Interviewer: The target is a conserved archaeal protein, possibly just one domain of it, with this sequence: MVEAYLLILARKGRSIDLANKLMRMHWIKKLDLTQGEYDLIAEITAKNENKLVNIVHENIEKLGDVELISPLIVRY

The starting design is a nanobody: QVQLVETGGGLVQAGGSLRLSCAASGNIFSIFLMGWFRQAPGKQRELVAAINSDGVTMYADSVKGRFTISRDNTKGSVYLQMNSLKPEDTAVYYCAALLEDDEDPNNYYWGRGTQVTVSS

The predicted pose of the binder on its target:
Amino acid sequence: MVEAYLLILARKGRSIDLANKLMRMHWIKKLDLTQGEYDLIAEITAKNENKLVNIVHENIEKLGDVELISPLIVRY
Amino acid sequence: QVQLVETGGGLVQAGGSLRLSCAASGNIFSIFLMGWFRQAPGKQRELVAAINSDGVTMYADSVKGRFTISRDNTKGSVYLQMNSLKPEDTAVYYCAALLEDDEDPNNYYWGRGTQVTVSS
């Protein structure tokens, strides 16, 4: 299992709509609304790094409400 | 089809605590997300906290560390424990729900709201 934090910038005015979509995803472990350069921080888990990349590219970046994602993979 | 009824609002002094409850009725087992929004006079309705059916939570930055959301899926109930209350928390608090498999993932069902007033 791999853990990551995703720093997410939503399209203007779309933070809550994006958050609602992310809360439906089974790999979401925690979601926070933030202030600053990013709108959301998501904690996610994946089977491995390849699956994590697929989640970001295929499940999140393709949502219409995403402007930018910066993934931070947790190292132990 | 769900109906939401809030209870627990009232007047409280700054620094105090209050616990809001929301009971859902109707098709409660199709509820995916339950949460709380608030609206102060002259301001837009804003998310306070939400919790999904797996117990994953989401909080507004302004309430993190002070508010705790919890849920009883079998009763279709959601609760908001509000600690360290500030005058800025004064608002009408609305219970809200999203259903599973809704075509619009943002189609909230709303309660009628409960007033929370925090005095200095």
């Amino acid at each position: 299992m791999v853990e990551a934090y995703l720093l997410i910038l939503a399209r203007k005015g779309r933070s809550i709509d994006l958050a609602n979509k992310l809360m439906r995803m089974h790999w979401i472990k925690k979601l926070d609304l933030t202030q600053g350069e990013y709108d959301l921080i998501a904690e996610i888990t994946a089977k491995n790094e390849n699956k994590l990349v697929n989640i970001v590219h295929e499940n999140i970046e393709k949502l219409g409400d995403v402007e930018l994602i910066s993934p931070l993979i947790v190292r132990y | 089809q769900v109906q939401l009824v809030e209870t627990g609002g009232g007047l409280v002094q700054a620094g105090g605590s209050l616990r809001l409850s929301c009971a859902a009725s109707g098709n409660i087992f199709s509820i995916f997300l339950m949460g709380w929004f608030r609206q102060a006079p002259g301001k837009q309705r804003e998310l306070v906290a939400a919790i999904n059916s797996d117990g994953v939570t989401m909080y507004a930055d302004s309430v993190k560390g002070r508010f705790t959301i919890s849920r009883d899926n079998t009763k279709g109930s959601v609760y908001l424990q509000m600690n360290s209350l500030k005058p800025e928390d004064t608002a009408v608090y609305y219970c809200a729900a999203l259903l599973e498999d809704d075509e619009d993932p943002n189609n909230y069902y709303w309660g009628r709201g409960t007033q929370v007033t925090v005095s200095s």

How does it sit on the target?

Designer: It covers a helix and the neighbouring strand. On the helix, binder F32, L33, N52, V56 and M58 gather around target M23, while CDR3 hydrogen-bonds to target N20 and R24. Along the strand, binder Y59 pairs backbone to backbone with target L33. Numbering is sequential along each chain, with no antibody scheme applied. All structures and binding changes here are computed, and none is confirmed by measurement.

Interviewer: With that design as the reference, what does F32Y+N106M do?

Designer: It is predicted to bind much worse. In the reference, F32 in CDR1 rests against target M23 and R24, and N106 in CDR3 touches target D17 and hydrogen-bonds to N20. Methionine lacks that amide and tyrosine adds a hydroxyl, but the variant has no reliable placement, and either substitution could be responsible.

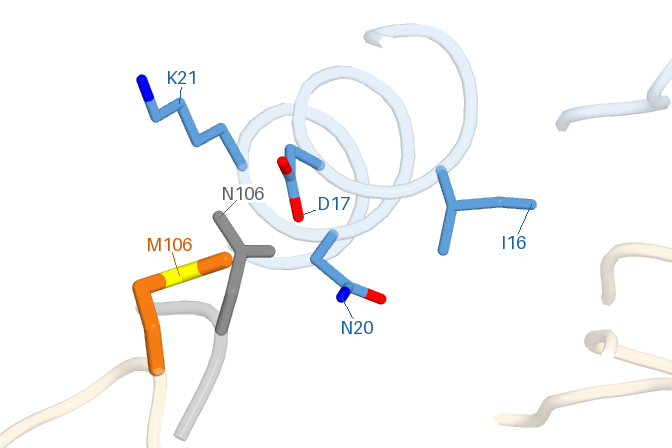
N106M beside target I16, D17, N20 and K21, with the old side chain gray, the new one orange and target residues blue. In every panel, a dashed line is a polar contact in that particular model; the text counts only contacts that most of the models share.

Interviewer: What about Y108F, in CDR3?

Designer: Predicted binding is far worse. Y108 lies against target N20 and hydrogen-bonds to it, whereas the phenylalanine variant finds no clear position. Only the hydroxyl is removed, which suggests that the ring needs its polar tip here.

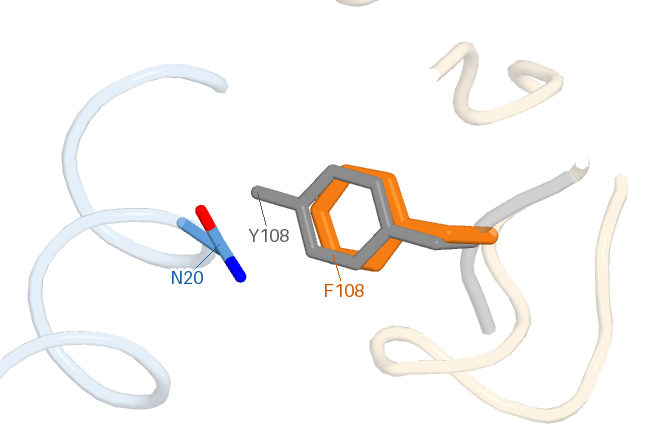
Y108F near target N20, overlaid on the reference pose.

Interviewer: And V56Q+T57I, in CDR2?

Designer: The pair is predicted to bind much worse. V56 sits against target M23 and K29, while T57 only grazes M23 and L31. A longer, polar glutamine may suit that patch poorly, or isoleucine may be too bulky. With no dependable model of the complex, their effects can't be separated.

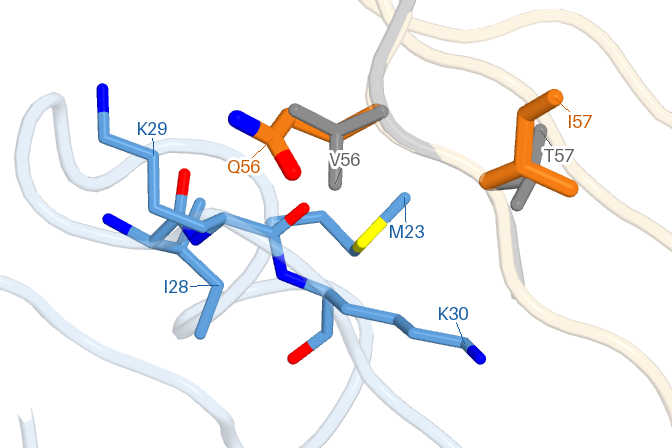
V56Q+T57I near target M23, I28, K29 and K30, overlaid on the reference pose.

Interviewer: How does D54A+E103P fare?

Designer: This variant is predicted to bind worse. Neither D54 in CDR2 nor E103 in CDR3 has a lasting contact with the target, yet the binding position becomes uncertain. The contacts don't explain it, though a change in loop shape is possible.

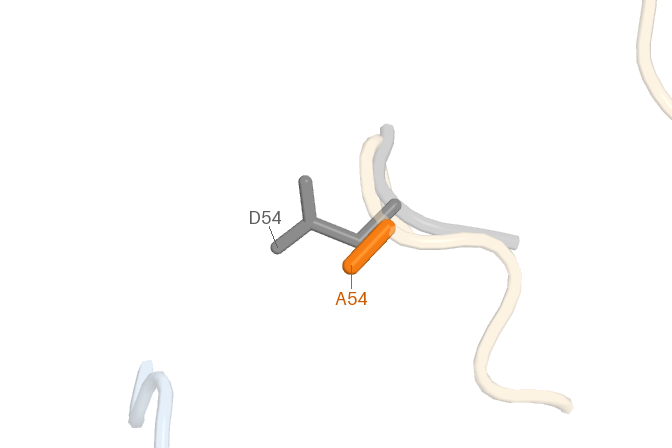
D54A, with no target residue close enough to be drawn.

Interviewer: What happens with N106D?

Designer: It is expected to bind far worse, and its placement is unresolved. Aspartate keeps asparagine's shape but loses the side-chain hydrogen-bond donor that could serve target N20. It also brings a negative charge toward target D17, so repulsion may contribute.

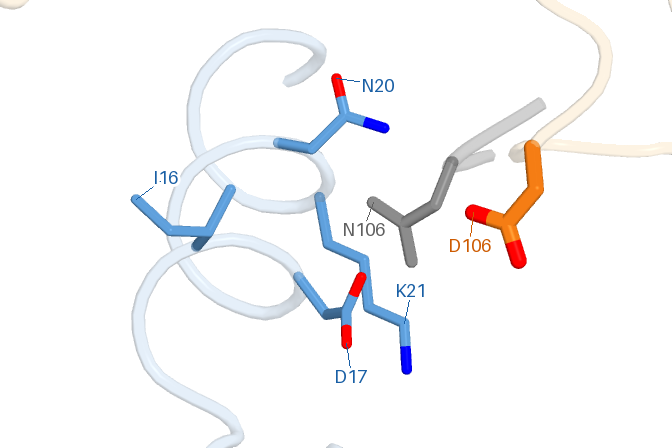
N106D beside target I16, D17, N20 and K21.

Interviewer: What about T57G+L98E?

Designer: Together they are predicted to bind much worse, with no trustworthy arrangement on the target. Glycine may loosen CDR2 where T57 brushes target M23 and L31. In CDR3, glutamate puts a charge where L98 leans on target N20. Either could account for the loss.

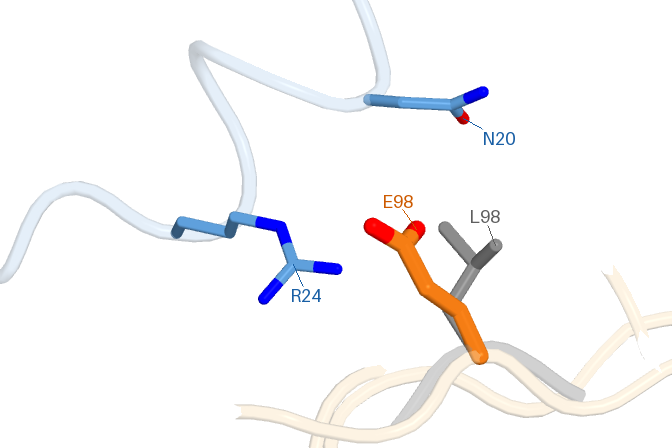
L98E near target N20 and R24, overlaid on the reference pose.

Interviewer: And L98F+N106I?

Designer: The prediction is for far worse binding. Both original residues meet target N20. Phenylalanine is bulkier than leucine, and isoleucine can't reproduce asparagine's side-chain hydrogen bond. The variant doesn't settle clearly on the target, so the role of each remains open.

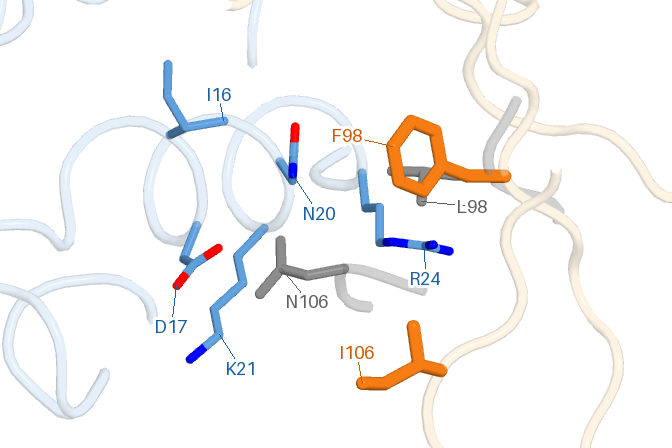
L98F+N106I near target I16, D17, N20, K21 and R24, overlaid on the reference pose.

Interviewer: How does F32H do?

Designer: Histidine is predicted to bind much worse, leaving the complex poorly defined. Phenylalanine offers a broad nonpolar face to target M23 and R24. A smaller, more polar ring probably covers that surface less well.

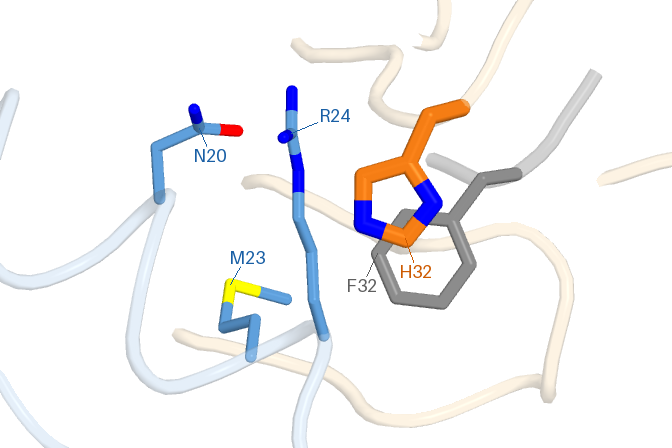
F32H beside target N20, M23 and R24.

Interviewer: What does L99D+N106G give, in CDR3?

Designer: Far worse predicted binding, with no convincing fit. L99 hydrogen-bonds to target R24 through its backbone, so aspartate there isn't assured of any gain from the arginine's charge. Glycine removes the side chain that meets target D17 and N20. Neither substitution can be singled out.

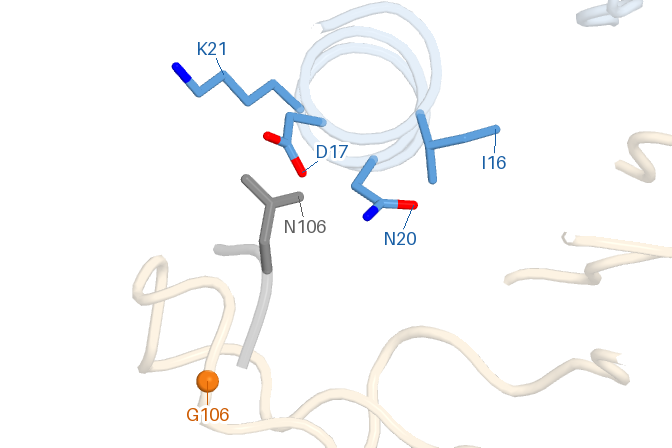
N106G near target I16, D17, N20 and K21, overlaid on the reference pose.

Interviewer: And P105G, in the same loop?

Designer: It is predicted to bind better and becomes the reference. The P105 backbone hydrogen-bonds to target R24, whereas the G105 backbone bonds to N20. Binder D102 takes up a backbone bond to R24, and framework K64 reaches target D32. Meanwhile, binder L33 leaves M23, and N106 loses its contacts with D17 and N20, so those are not indispensable. Glycine's flexibility plausibly lets the loop settle differently against the helix.

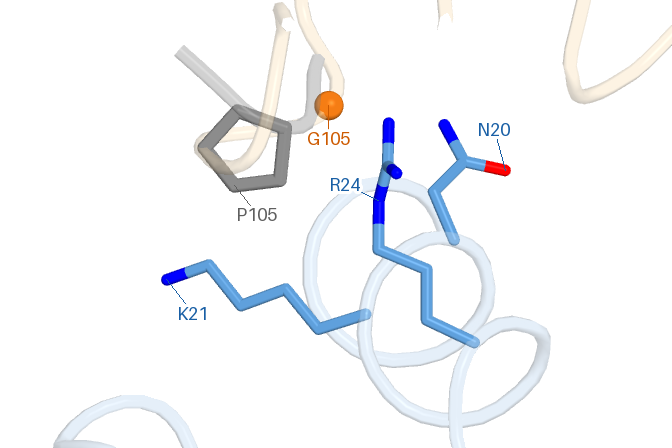
P105G beside target N20, K21 and R24.

Interviewer: On that background, what does T57I do by itself?

Designer: It is predicted to bind far worse. In this reference, T57 makes a backbone hydrogen bond with target L31. Isoleucine loses it and only skims target M23, K30 and L31. The larger side chain may keep the backbones from pairing.

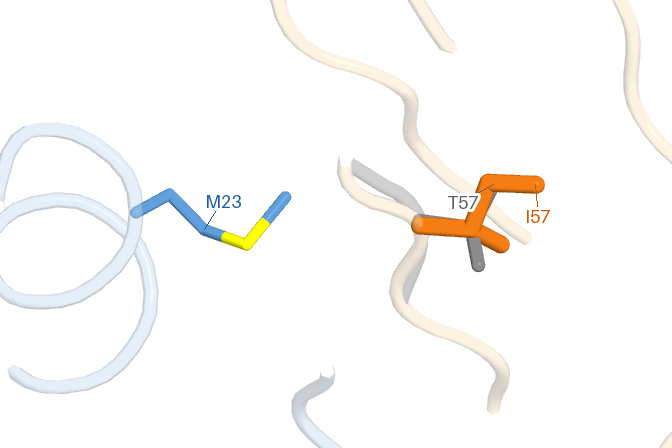
T57I beside target M23.

Interviewer: What about N52M, in CDR2?

Designer: Much worse binding is predicted. N52 hydrogen-bonds to the backbone of target M23, and the methionine variant can't be placed with any certainty. Although M23 is hydrophobic, its backbone is polar, and this position seems to need a partner for it.

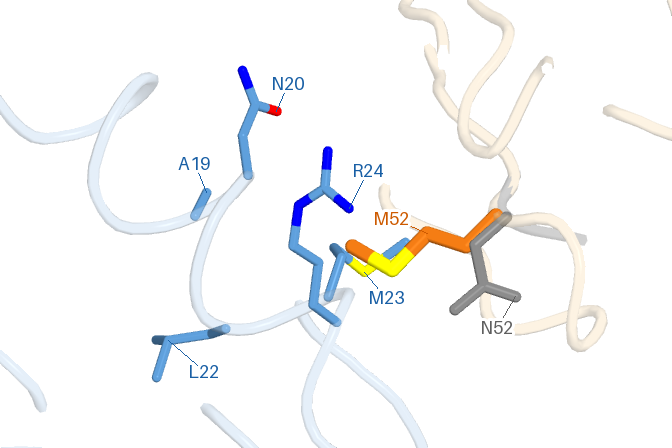
N52M near target A19, N20, L22, M23 and R24, overlaid on the reference pose.

Interviewer: And Y59K, also in CDR2?

Designer: Lysine is predicted to bind better, so it joins P105G in the reference. Y59 pairs with the backbone of target L33. K59 keeps that pairing and extends it to target L31. A positive charge might also suit nearby target D32, but no salt bridge from K59 appears; the visible gain is between backbones.

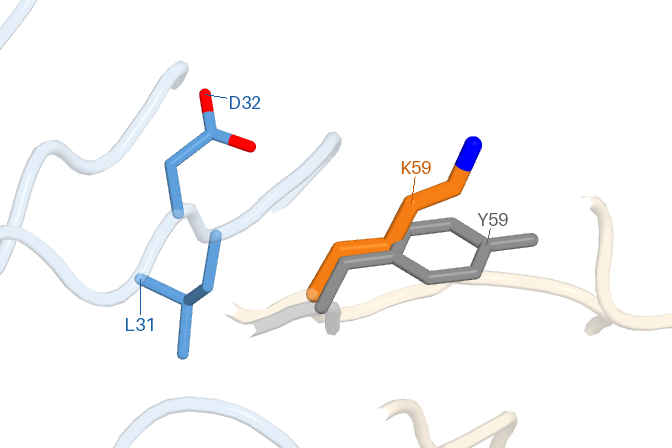
Y59K beside target L31 and D32.

Interviewer: What is the result for F32I?

Designer: The variant is predicted to bind far worse. Isoleucine still touches target R24 but no longer reaches M23. Binder L33 picks up N20 and M23, yet N52 loses its packing against M23, T57 its bond to target L31, and M58 its contact with target L33. Taken with histidine, this suggests that neither a ring nor hydrophobicity is enough alone, and that phenylalanine helps seat the wider interface.

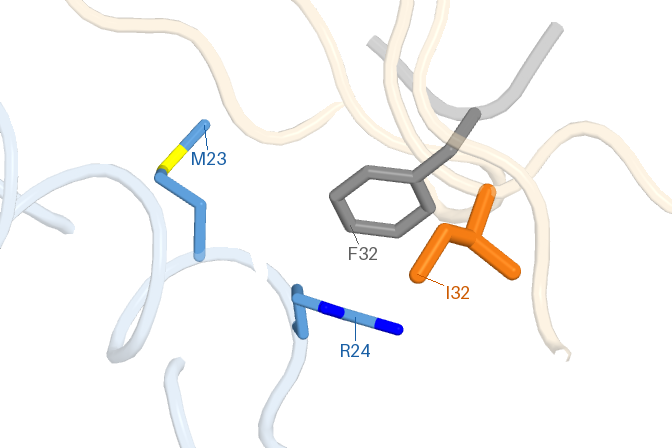
F32I beside target M23 and R24.

Interviewer: How about T57V+E103P?

Designer: That pair is predicted to bind better, and both are carried forward. Valine is close to threonine in size and, unlike isoleucine, keeps the backbone bond to target L31. Position 103 still makes no steady contact, but N106 regains target D17 and Y108 closes against N20. Proline may shape CDR3 favorably, though neither substitution is tested alone, and E103P also appears in the earlier, poorer variant with D54A.

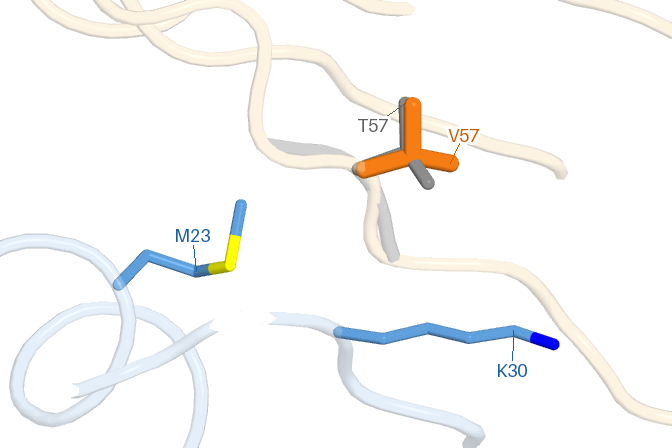
T57V beside target M23 and K30.

Interviewer: And L98E on its own?

Designer: It is predicted to bind much worse. L98 lies against target N20, and with glutamate there is no credible bound arrangement. This time the substitution is isolated. The likely cost is trading nonpolar packing for a charge that nearby target R24 fails to compensate.

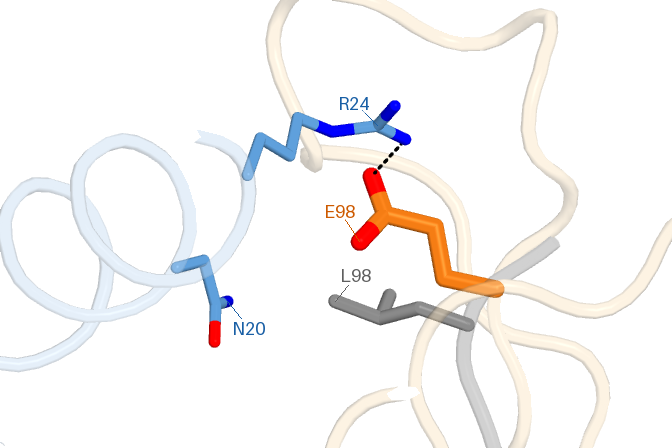
L98E beside target N20 and R24.

Interviewer: Which design comes out best overall?

Designer: The one carrying T57V+Y59K+E103P+P105G. It is predicted to bind far better than the start, with a confidently modelled interface, and its sequence is: QVQLVETGGGLVQAGGSLRLSCAASGNIFSIFLMGWFRQAPGKQRELVAAINSDGVVMKADSVKGRFTISRDNTKGSVYLQMNSLKPEDTAVYYCAALLEDDPDGNNYYWGRGTQVTVSS

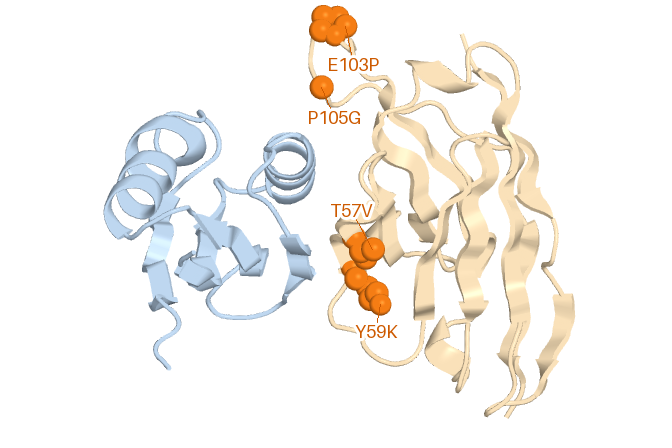
The whole final complex, with the target pale blue, the binder pale orange and side chains that differ from the start as orange spheres.

Interviewer: What does this target want from a binder?

Designer: The predictions favor nonpolar cover around target M23, supplied by binder F32, V56 and M58, with N52 bonding to that methionine's backbone. Framework L47 adds hydrophobic contact with target I16 and L33.

Along the strand, they favor backbone pairing from binder V57, K59 and D61 to target L31 and L33, with a compact side chain at 57. Binder K64 forms a salt bridge with target D32, though it also lies near the like-charged K30.

On the helix, target N20 is served by the leucine at binder 98 and the tyrosine at 108, hydroxyl included. Binder N106 meets target D17, and the backbones of L99 and E100 bond to target R24. Glycine is favored over proline at 105, probably for the loop shape it allows.

The predictions argue against histidine or isoleucine at binder 32, methionine at 52, isoleucine at 57, phenylalanine at 108, and acidic side chains at 98 or 106. They favor keeping the side chains that grip the helix while adjusting the residues that position the backbone.